The starting design is an antibody Fv modelled against a helical face of ferredoxin.

Target sequence: MANQQFEECIDACAACAVACSYCATECLKESNPENLVKCIQLDLECAAICRSAAEVMSLGSRFSAHFCRICADACHACAQECERHAEMGMEHCRLCAEACRQCARVCEQMATSV

Starting design: VH: QVQLQESGPGLVKPSETLSLTCTVSGFSLSKYNLHWVRQAPGKGLEWLGVIYPNGKTKYNTPFTSRLTISVDTSKNQFSLKLSSVTAADTAVYYCAREFTLVIAHWGQGTLVTVSS VL: EIVLTQSPDFQSVTPKEKVTITCRASQSVRPFLHWYQQKPDQSPKLLIKHANQLASGIPSRFSGSGSGTDFTLTINSLEAEDAATYYCQQDLSTPFTFGQGTKLEIK

Predicted structure:
């Protein structure tokens, strides 16, 4: 059985990538999407980074912890922006912020093993 | 308006089961991580456990054999059961909800005294 | 289990002074460290999340800093209503843990 933390990080990154892509799309549907430009940009950036991190970890790469560091940083930034909109009631932003915070938590644990 | 309110008996006899209910309003229980935290008189805060939307639980180590956290979505309630209590379980018990994975909304707390 | 140690346990302070409270973690919790305020006979109130982010509705005189294992809560220009006990809390890993608390009293 593979390392439980390693598997959790892969799953969290994958879930985060999906949640961020969904959030970006839902942000474009809001009545004033111009107010969400920063959120959308961070969503797309975080999704790309999380997809890469999940793939790198799935390959068993020696670079897994470095990708986790980059992913954790991206997830923290995305979560912080999404939380602002979640506090105003946007559910897709709440779900994205939670996915990002959970992914960052698991990635921080993996990054410290470098 | 997010609200949480603890209820249950204030006095429990040693060796019996402490049972508390948290009644919520302003949010759907099935979408949030839900916590119990306690505070012995004059002491600090102690995390007891969490229940996730999928029904999984995690408990603080000393409580794994005695603690059960459960949810009843039809009543907008989640509950705590702590078996085999002693005087050391005397505390104010808080229910709480996460928001974006940080414990952010707390009930008022209810004092439970364990005494014969 | 991650142990959080606060300092000081108690401090008596003058209004309008700057106050700092420290929290040291037994291992890195970056940035999964939060601060709560608890006034007598009240439930805890979230002040700072993720080391340095001010919670909604909290006055700007409160701030947090730190990373890794060493964290600081700062109250700039203390007010009378800030008399309370302050707790740090980590949620990097279960079991989630709190510091032992720092009680502030106003002279």
């Amino acid at each position: 059985m593979a390392n439980q933390q390693f598997e959790e990080c892969i799953d969290a990154c994958a879930a985060c990538a999906v949640a961020c892509s969904y959030c970006a799309t839902e942000c474009l549907k809001e009545s004033n999407p111009e107010n969400l430009v920063k959120c959308i940009q961070l969503d797309l950036e975080c999704a790309a980074i999380c997809r890469s991190a999940a793939e790198v970890m799935s390959l068993g790469s020696r670079f897994s912890a470095h990708f986790c560091r980059i992913c954790a940083d991206a997830c923290h930034a995305c979560a912080q922006e999404c939380e602002r909109h979640a506090e105003m009631g946007m559910e897709h932003c709440r779900l994205c912020a939670e996915a990002c915070r959970q992914c960052a938590r698991v990635c921080e644990q993996m990054a410290t093993s470098v | 308006q997010v609200q949480l309110q603890e209820s249950g008996p204030g006095l429990v006899k040693p060796s019996e089961t402490l049972s508390l209910t948290c009644t919520v309003s302003g949010f759907s229980l099935s979408k949030y991580n839900l916590h119990w935290v306690r505070q012995a008189p004059g002491k600090g805060l102690e995390w007891l456990g969490v229940i996730y939307p999928n029904g999984k639980t995690k408990y603080n180590t000393p409580f794994t054999s005695r603690l059960t956290i459960s949810v009843d979505t039809s009543k907008n309630q989640f509950s705590l059961k702590l078996s085999s209590v002693t005087a050391a379980d005397t505390a104010v018990y808080y229910c709480a909800r996460e928001f974006t994975l940080v414990i952010a909304h707390w009930g008022q707390g209810t004092l439970v005294t364990v005494s014969s | 289990e991650i142990v959080l140690t606060q300092s000081p346990d108690f401090q008596s302070v003058t209004p309008k002074e700057k106050v700092t409270i420290t929290c040291r973690a037994s291992q890195s919790v970056r940035p999964f460290l939060h601060w709560y305020q608890q006034k007598p006979d009240q439930s805890p109130k979230l002040l700072i999340k993720h080391a340095n982010q001010l919670a909604s509705g909290i006055p700007s005189r409160f701030s947090g800093s730190g990373s890794g294992t060493d964290f600081t809560l700062t109250i700039n220009s203390l007010e009378a209503e800030d008399a309370a006990t302050y707790y740090c809390q980590q949620d990097l890993s279960t079991p989630f843990t709190f510091g032992q608390g720092t009680k502030l009293e106003i002279k």

All structures and binding effects described here are computed, and none is measured. Binder residues are labelled heavy or light and numbered sequentially along each chain.

In CDR-H3, heavy F99 rests against target A86, E87 and R94, heavy T100 against target E83 and A97, and heavy L101 against target E98, R101 and Q102. Light F32 covers target H76, A104 and R105. Salt bridges join light K49 to target E83 and E87, and light D91 to target R105. Each design is made from the template, the best design so far, and compared with it.

## Design 1: heavy K31H + light R30D

Heavy K31 in CDR-H1 grazes target E91 and R94, while light R30 in CDR-L1 sits near the similarly charged target R69. The design comes out behind in the prediction. Heavy H31 brushes target R94, and light D30 brushes target E108. The aspartate may trade one repulsion for another, though neither substitution is isolated.

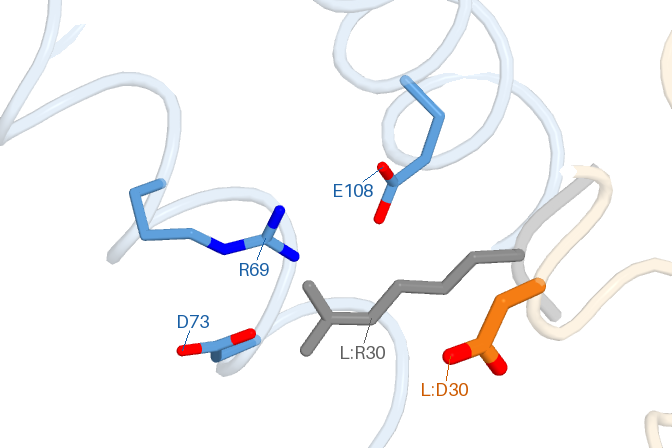
Light R30D with target R69, D73 and E108, showing the old side chain in gray, the new in orange and target residues in blue. Here and below, any dashes link polar atoms that lie close in one sampled model; only those that persist from model to model count as bonds in the text.

## Design 2: heavy F99N + light Q53E

Heavy F99 lies against target A86, E87 and R94, and light Q53 in CDR-L2 hydrogen-bonds to target Q80. Predicted binding is about the same, so the template stays. Heavy N99 makes no lasting contact. Light E53 forms a salt bridge with target R101 but approaches the acidic target E83, so gains and losses may cancel.

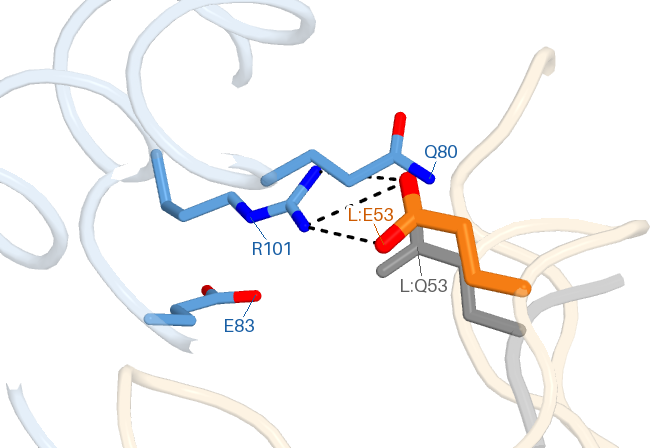
Light Q53E with target Q80, E83 and R101.

## Design 3: heavy F99V + light R30L

Aliphatic side chains replace the heavy F99 ring, beside target A86, E87 and R94, and light R30, near target R69. The design falls far behind in the prediction. No reliable placement on the target emerges, so contacts cannot show which substitution is responsible.

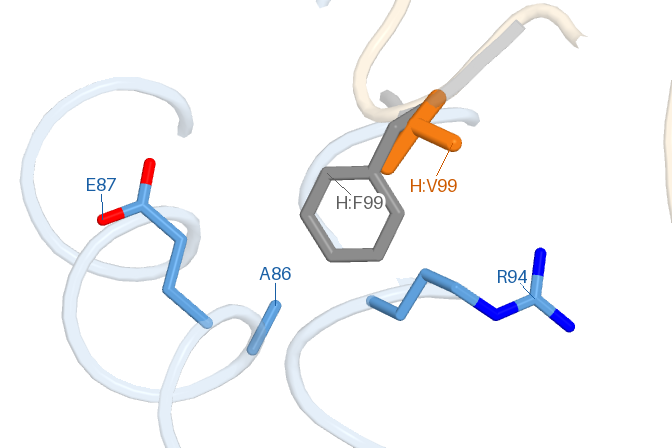
Heavy F99V laid onto the template's pose, with target A86, E87 and R94.

## Design 4: light P31T + light N52S

Light P31 leans on target H76, while light N52 in CDR-L2 has no consistent partner. The prediction is essentially level, and neither substitution is kept. Light T31 only skims target H76, and light S52 stays unengaged. A new hydrogen bond from heavy T100 to target E83 may offset the looser packing.

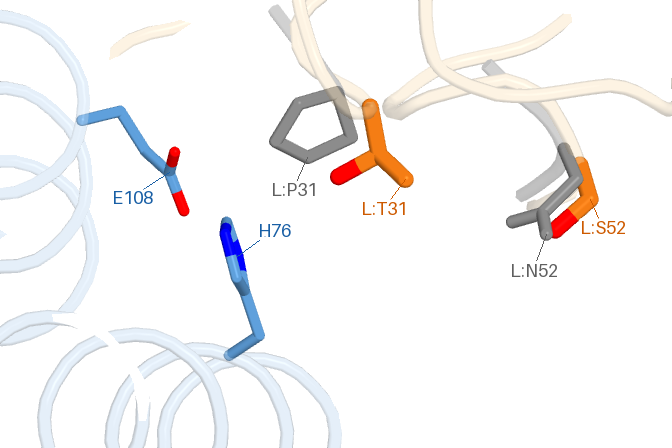
Light P31T + light N52S with target H76 and E108.

## Design 5: heavy V102T + light F32W

Heavy V102 in CDR-H3 makes no stable contact, and light F32 in CDR-L1 covers target H76, A104 and R105. The modelled interface improves, and this becomes the template.

Light W32 retains those partners, reaches target R101 and hydrogen-bonds to target E108. Heavy T102 remains unengaged, while heavy Y32 and T100 gain hydrogen bonds to target R94 and E83, respectively. The broad indole and its NH donor plausibly suit this patch of arginines and glutamate, but the gain belongs to the pair.

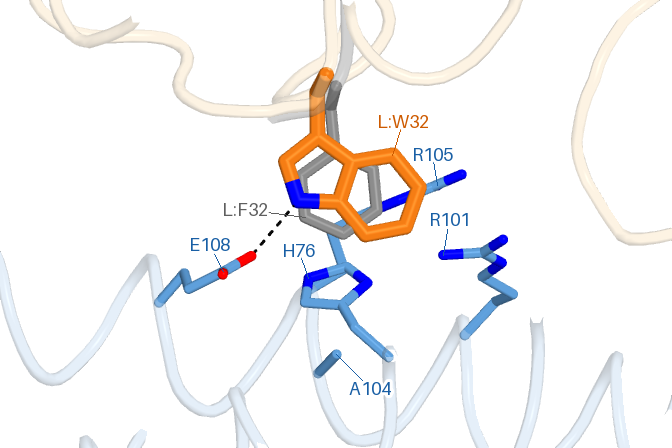
Light F32W with target H76, R101, A104, R105 and E108.

## Design 6: light W32Y + light Q53E

Light W32 spans target H76, R101, A104 and R105 and bonds to target E108; light Q53 now hydrogen-bonds to target Q80 and R101. Predicted binding is weaker. Light Y32 exchanges the bond to target E108 for bonds to the backbone of target R101 and R105. Light E53 again pairs with target R101 close to target E83. Either the exchange or acid repulsion could be the cost.

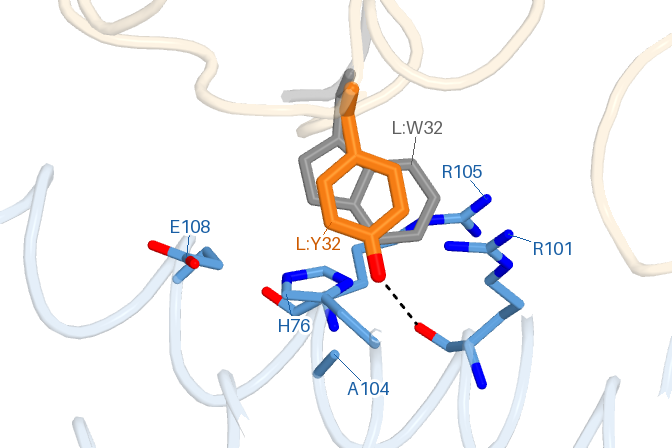
Light W32Y with target H76, R101, A104, R105 and E108.

## Design 7: heavy Y32K + light S56R

Heavy Y32 in CDR-H1 lies along target R94 and hydrogen-bonds to it, and light S56 in CDR-L2 just reaches target E87. Predicted binding is much weaker, with no dependable pose. A lysine facing target R94 could repel it, although the light substitution may contribute.

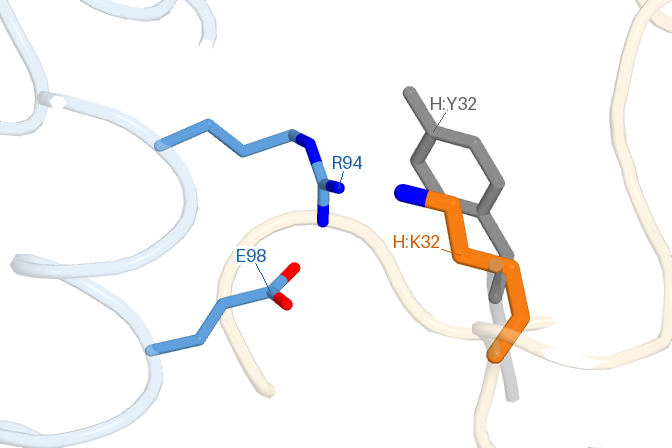
Heavy Y32K with target R94 and E98.

## Design 8: light W32Y + light Q53Y

Tyrosines replace light W32, hydrogen-bonded to target E108, and light Q53, bonded to target Q80 and R101. The modelled interface deteriorates sharply. Light Y32 behaves as in design 6, while light Y53 rests on target Q80 and E83 without polar bonds. The two designs differ only at light 53, suggesting that a polar link from there to target R101 is useful.

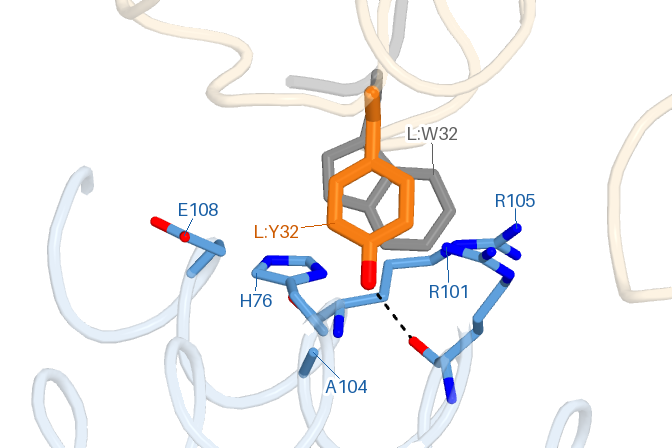
Light W32Y among target H76, R101, A104, R105 and E108.

## Design 9: heavy E98D

Heavy E98 in CDR-H3 has no persistent target contact. The shorter acid comes out ahead in the prediction and enters the template. Heavy D98 sits near target E98, a nominally unfavorable pairing, while heavy L101 regains contact with that same glutamate. The contacts do not clearly explain the gain; the loop may settle differently.

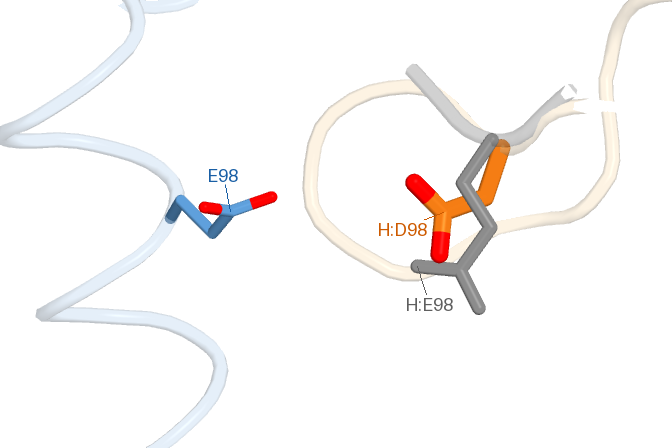
Heavy E98D with target E98.

## Design 10: heavy T100P

Heavy T100 hydrogen-bonds to target E83 and nestles against target A97 and E98. With proline, predicted binding is weaker. Heavy P100 keeps the packing and adds target R101, but has no donor for target E83. Heavy Y32 also loses its hydrogen bond to target R94. These losses probably outweigh a new salt bridge between heavy K31 and target E91.

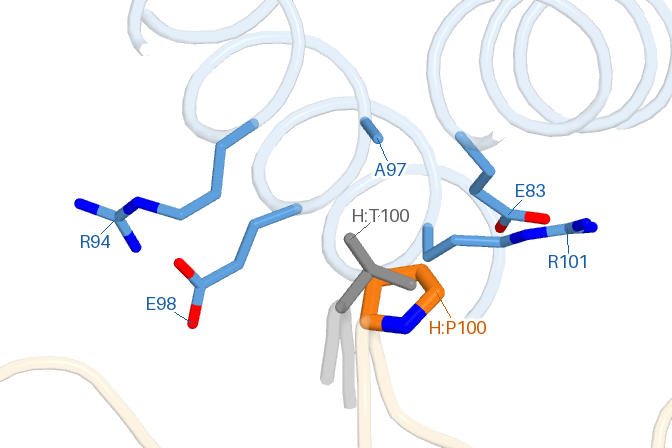
Heavy T100P with target E83, R94, A97, E98 and R101.

## Design 11: heavy L101V

Heavy L101 touches target E98, R101 and Q102. The prediction hardly moves, and leucine stays. Heavy V101 reaches only target R101, but heavy N33 gains a hydrogen bond to target E98 and light D91 recovers its salt bridge with target R105, perhaps compensating.

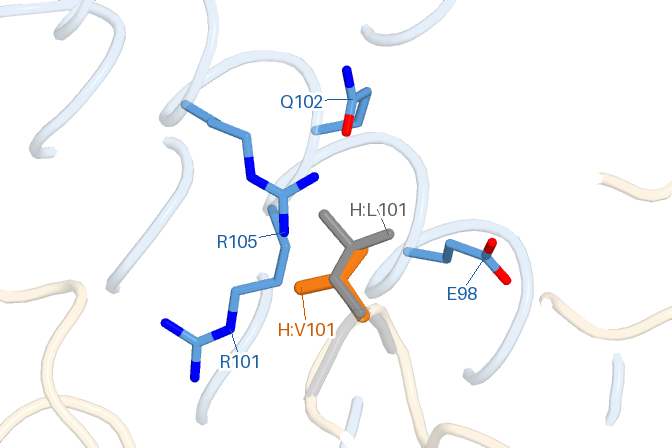
Heavy L101V with target E98, R101, Q102 and R105.

## Design 12: heavy Y32D

Heavy Y32 holds target R94 through packing and a hydrogen bond. This design lands far behind in the prediction. Heavy D32 forms a salt bridge with target R94 but also lies near target E98. Together with design 7, this suggests that a neutral aromatic suits the mixed charges here better than either charge does.

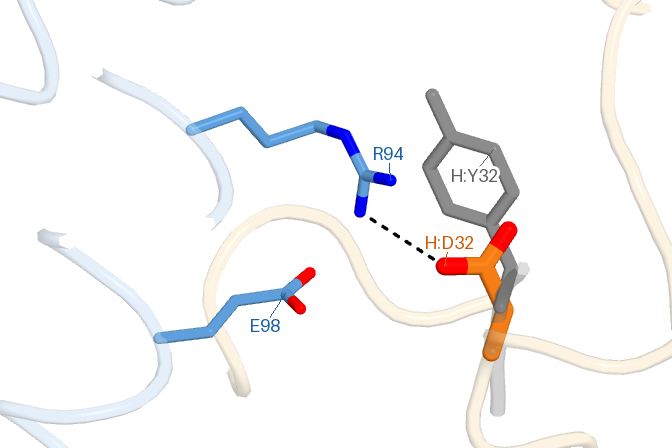
Heavy Y32D with target R94 and E98.

## Design 13: heavy L101D

Heavy L101 sits among target E98, R101 and Q102. Aspartate makes predicted binding far weaker, leaving no trustworthy pose. Since valine is tolerated, the likely problem is burying a negative charge beside target E98.

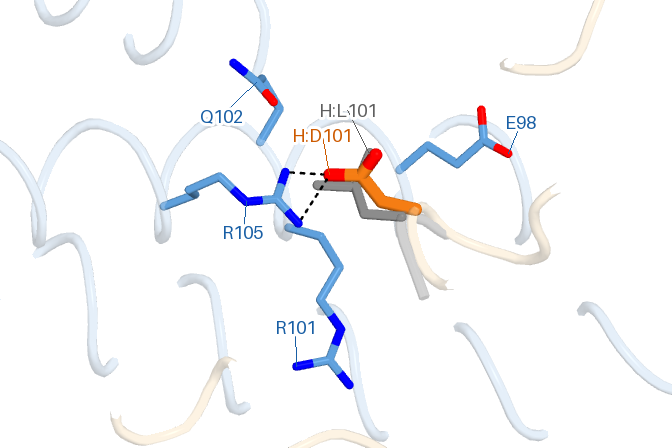
Heavy L101D with target E98, R101, Q102 and R105.

## Design 14: light S56D

Light S56 makes only glancing contact with target E87. Predicted binding is effectively unchanged, and the template stands. Light D56 brings a like charge near that glutamate, but water may screen it at the interface edge.

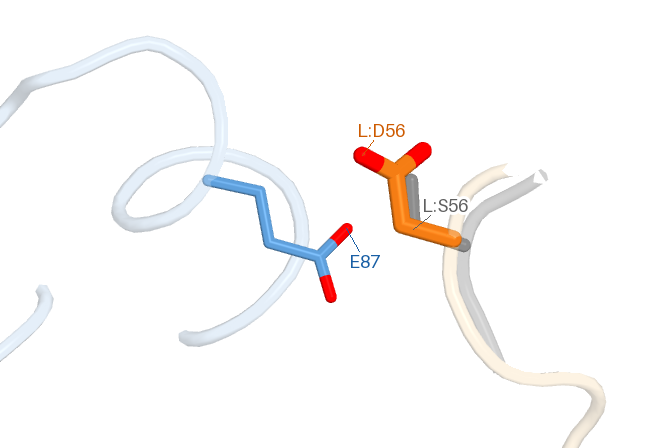
Light S56D with target E87.

## Design 15: light D91I

Light D91 in CDR-L3 hydrogen-bonds through its backbone to target R105. The modelled interface deteriorates severely. The binder adopts a different pose, with light I91 only brushing target R94 and L95. An acid near target R105 may help set the original orientation, or the branched isoleucine may not fit there.

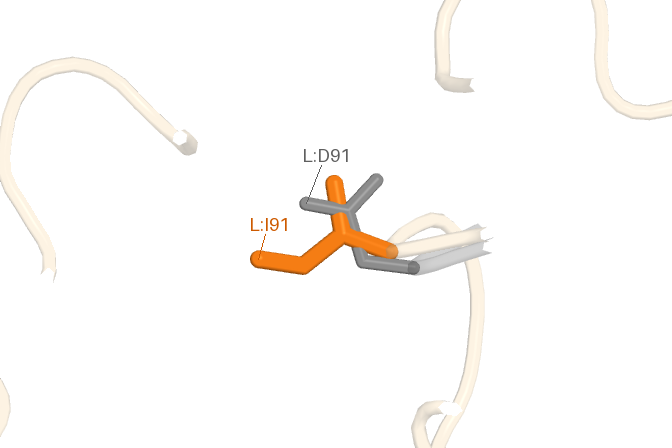
Light D91I with the old binder laid onto the new pose and no target residue close enough to draw.

## Design 16: light K49M

Light K49, a framework residue, forms salt bridges with target E83 and E87. The design roughly ties with the template in the prediction and is not kept. Light M49 scarcely reaches target E83. The lost bridges apparently add little net benefit, perhaps because pairing charges also costs them hydration.

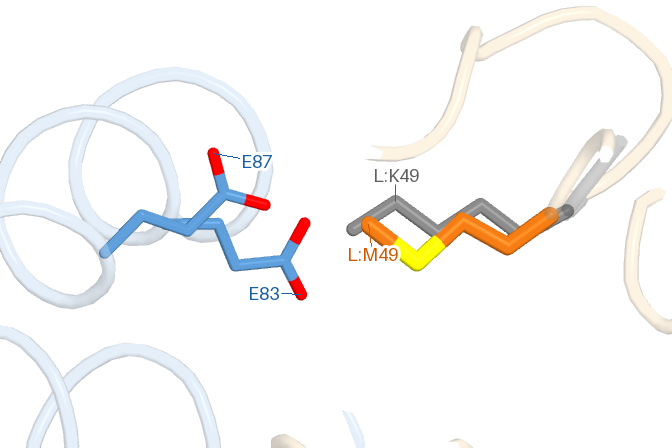
Light K49M with target E83 and E87.

## Design 17: light W32N

Light W32 covers target H76, R101, A104 and R105 and hydrogen-bonds to target E108. Predicted binding holds about steady, and tryptophan remains. Light N32 only grazes target H76 and R105, while heavy N33 bonds to target E98 and light D91 and L92 engage target R105 more fully. These shifts may compensate, which cautions against crediting tryptophan alone for design 5.

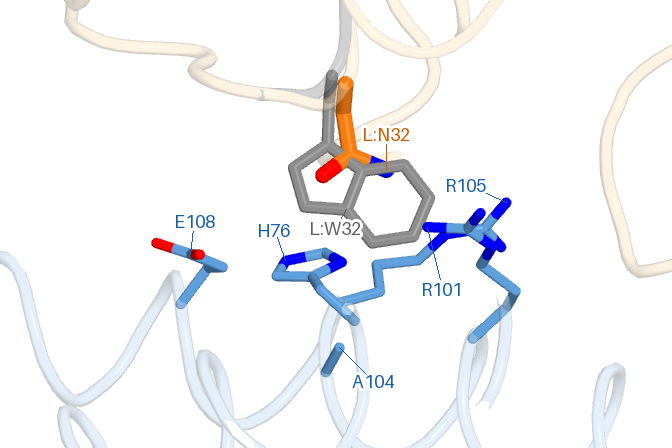
Light W32N with target H76, R101, A104, R105 and E108.

## Design 18: heavy P53H + light S93R

Heavy P53 in CDR-H2 has no regular partner, and light S93 in CDR-L3 just meets target Q109. Predicted binding is stronger, and both substitutions are kept. Heavy H53 and N33 now hydrogen-bond to target E98. Light R93 lies along target Q109, bonding to its backbone and to target T112. Longer side chains with donors seem to extend the interface, though their separate contributions are unknown.

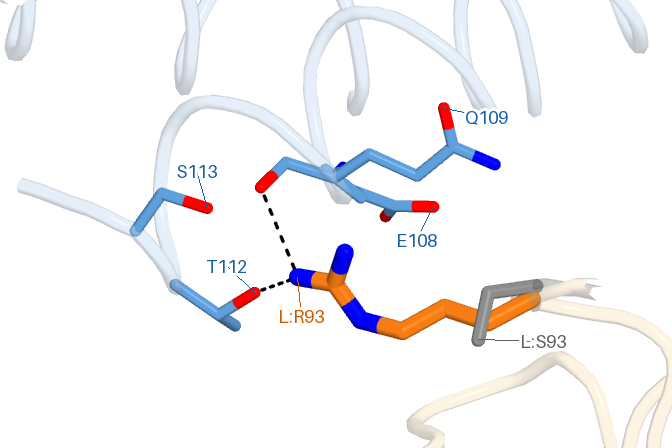
Light S93R with target E108, Q109, T112 and S113.

## Final design and target preferences

Design 18 is the best overall, far ahead of the start in the prediction. It carries heavy P53H + heavy E98D + heavy V102T + light F32W + light S93R.

Final sequence: VH: QVQLQESGPGLVKPSETLSLTCTVSGFSLSKYNLHWVRQAPGKGLEWLGVIYHNGKTKYNTPFTSRLTISVDTSKNQFSLKLSSVTAADTAVYYCARDFTLTIAHWGQGTLVTVSS VL: EIVLTQSPDFQSVTPKEKVTITCRASQSVRPWLHWYQQKPDQSPKLLIKHANQLASGIPSRFSGSGSGTDFTLTINSLEAEDAATYYCQQDLRTPFTFGQGTKLEIK

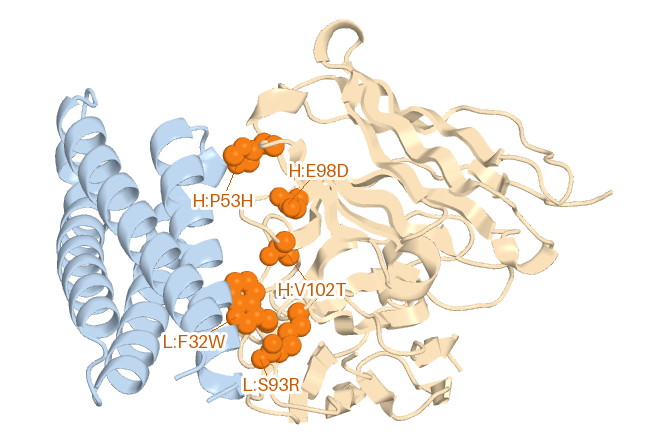
The final complex, with the target pale blue, the binder pale orange and side chains that differ from the start as orange spheres.

On this charged helical face, the predictions favor packing combined with hydrogen bonds. The interface appears to rest on tyrosine at heavy 32 against target R94, a small donor at heavy 100 for target E83, an aliphatic residue at heavy 101 against target R101, and aspartate at light 91 beside target R105. Glutamine suits light 53, and aspartate beats glutamate at heavy 98 for unclear reasons.

Donors at heavy 53 and light 93, reaching target E98, Q109 and T112, are favored as a pair. So are light W32 and heavy T102, although asparagine serves about as well at light 32. Light 49 and 56 tolerate the single substitutions tried.

The predictions argue against charge at heavy 32, acid at heavy 101, proline at heavy 100 and isoleucine at light 91. A salt bridge alone is a poor guide here, because a charge that attracts one target residue often sits beside another that repels it.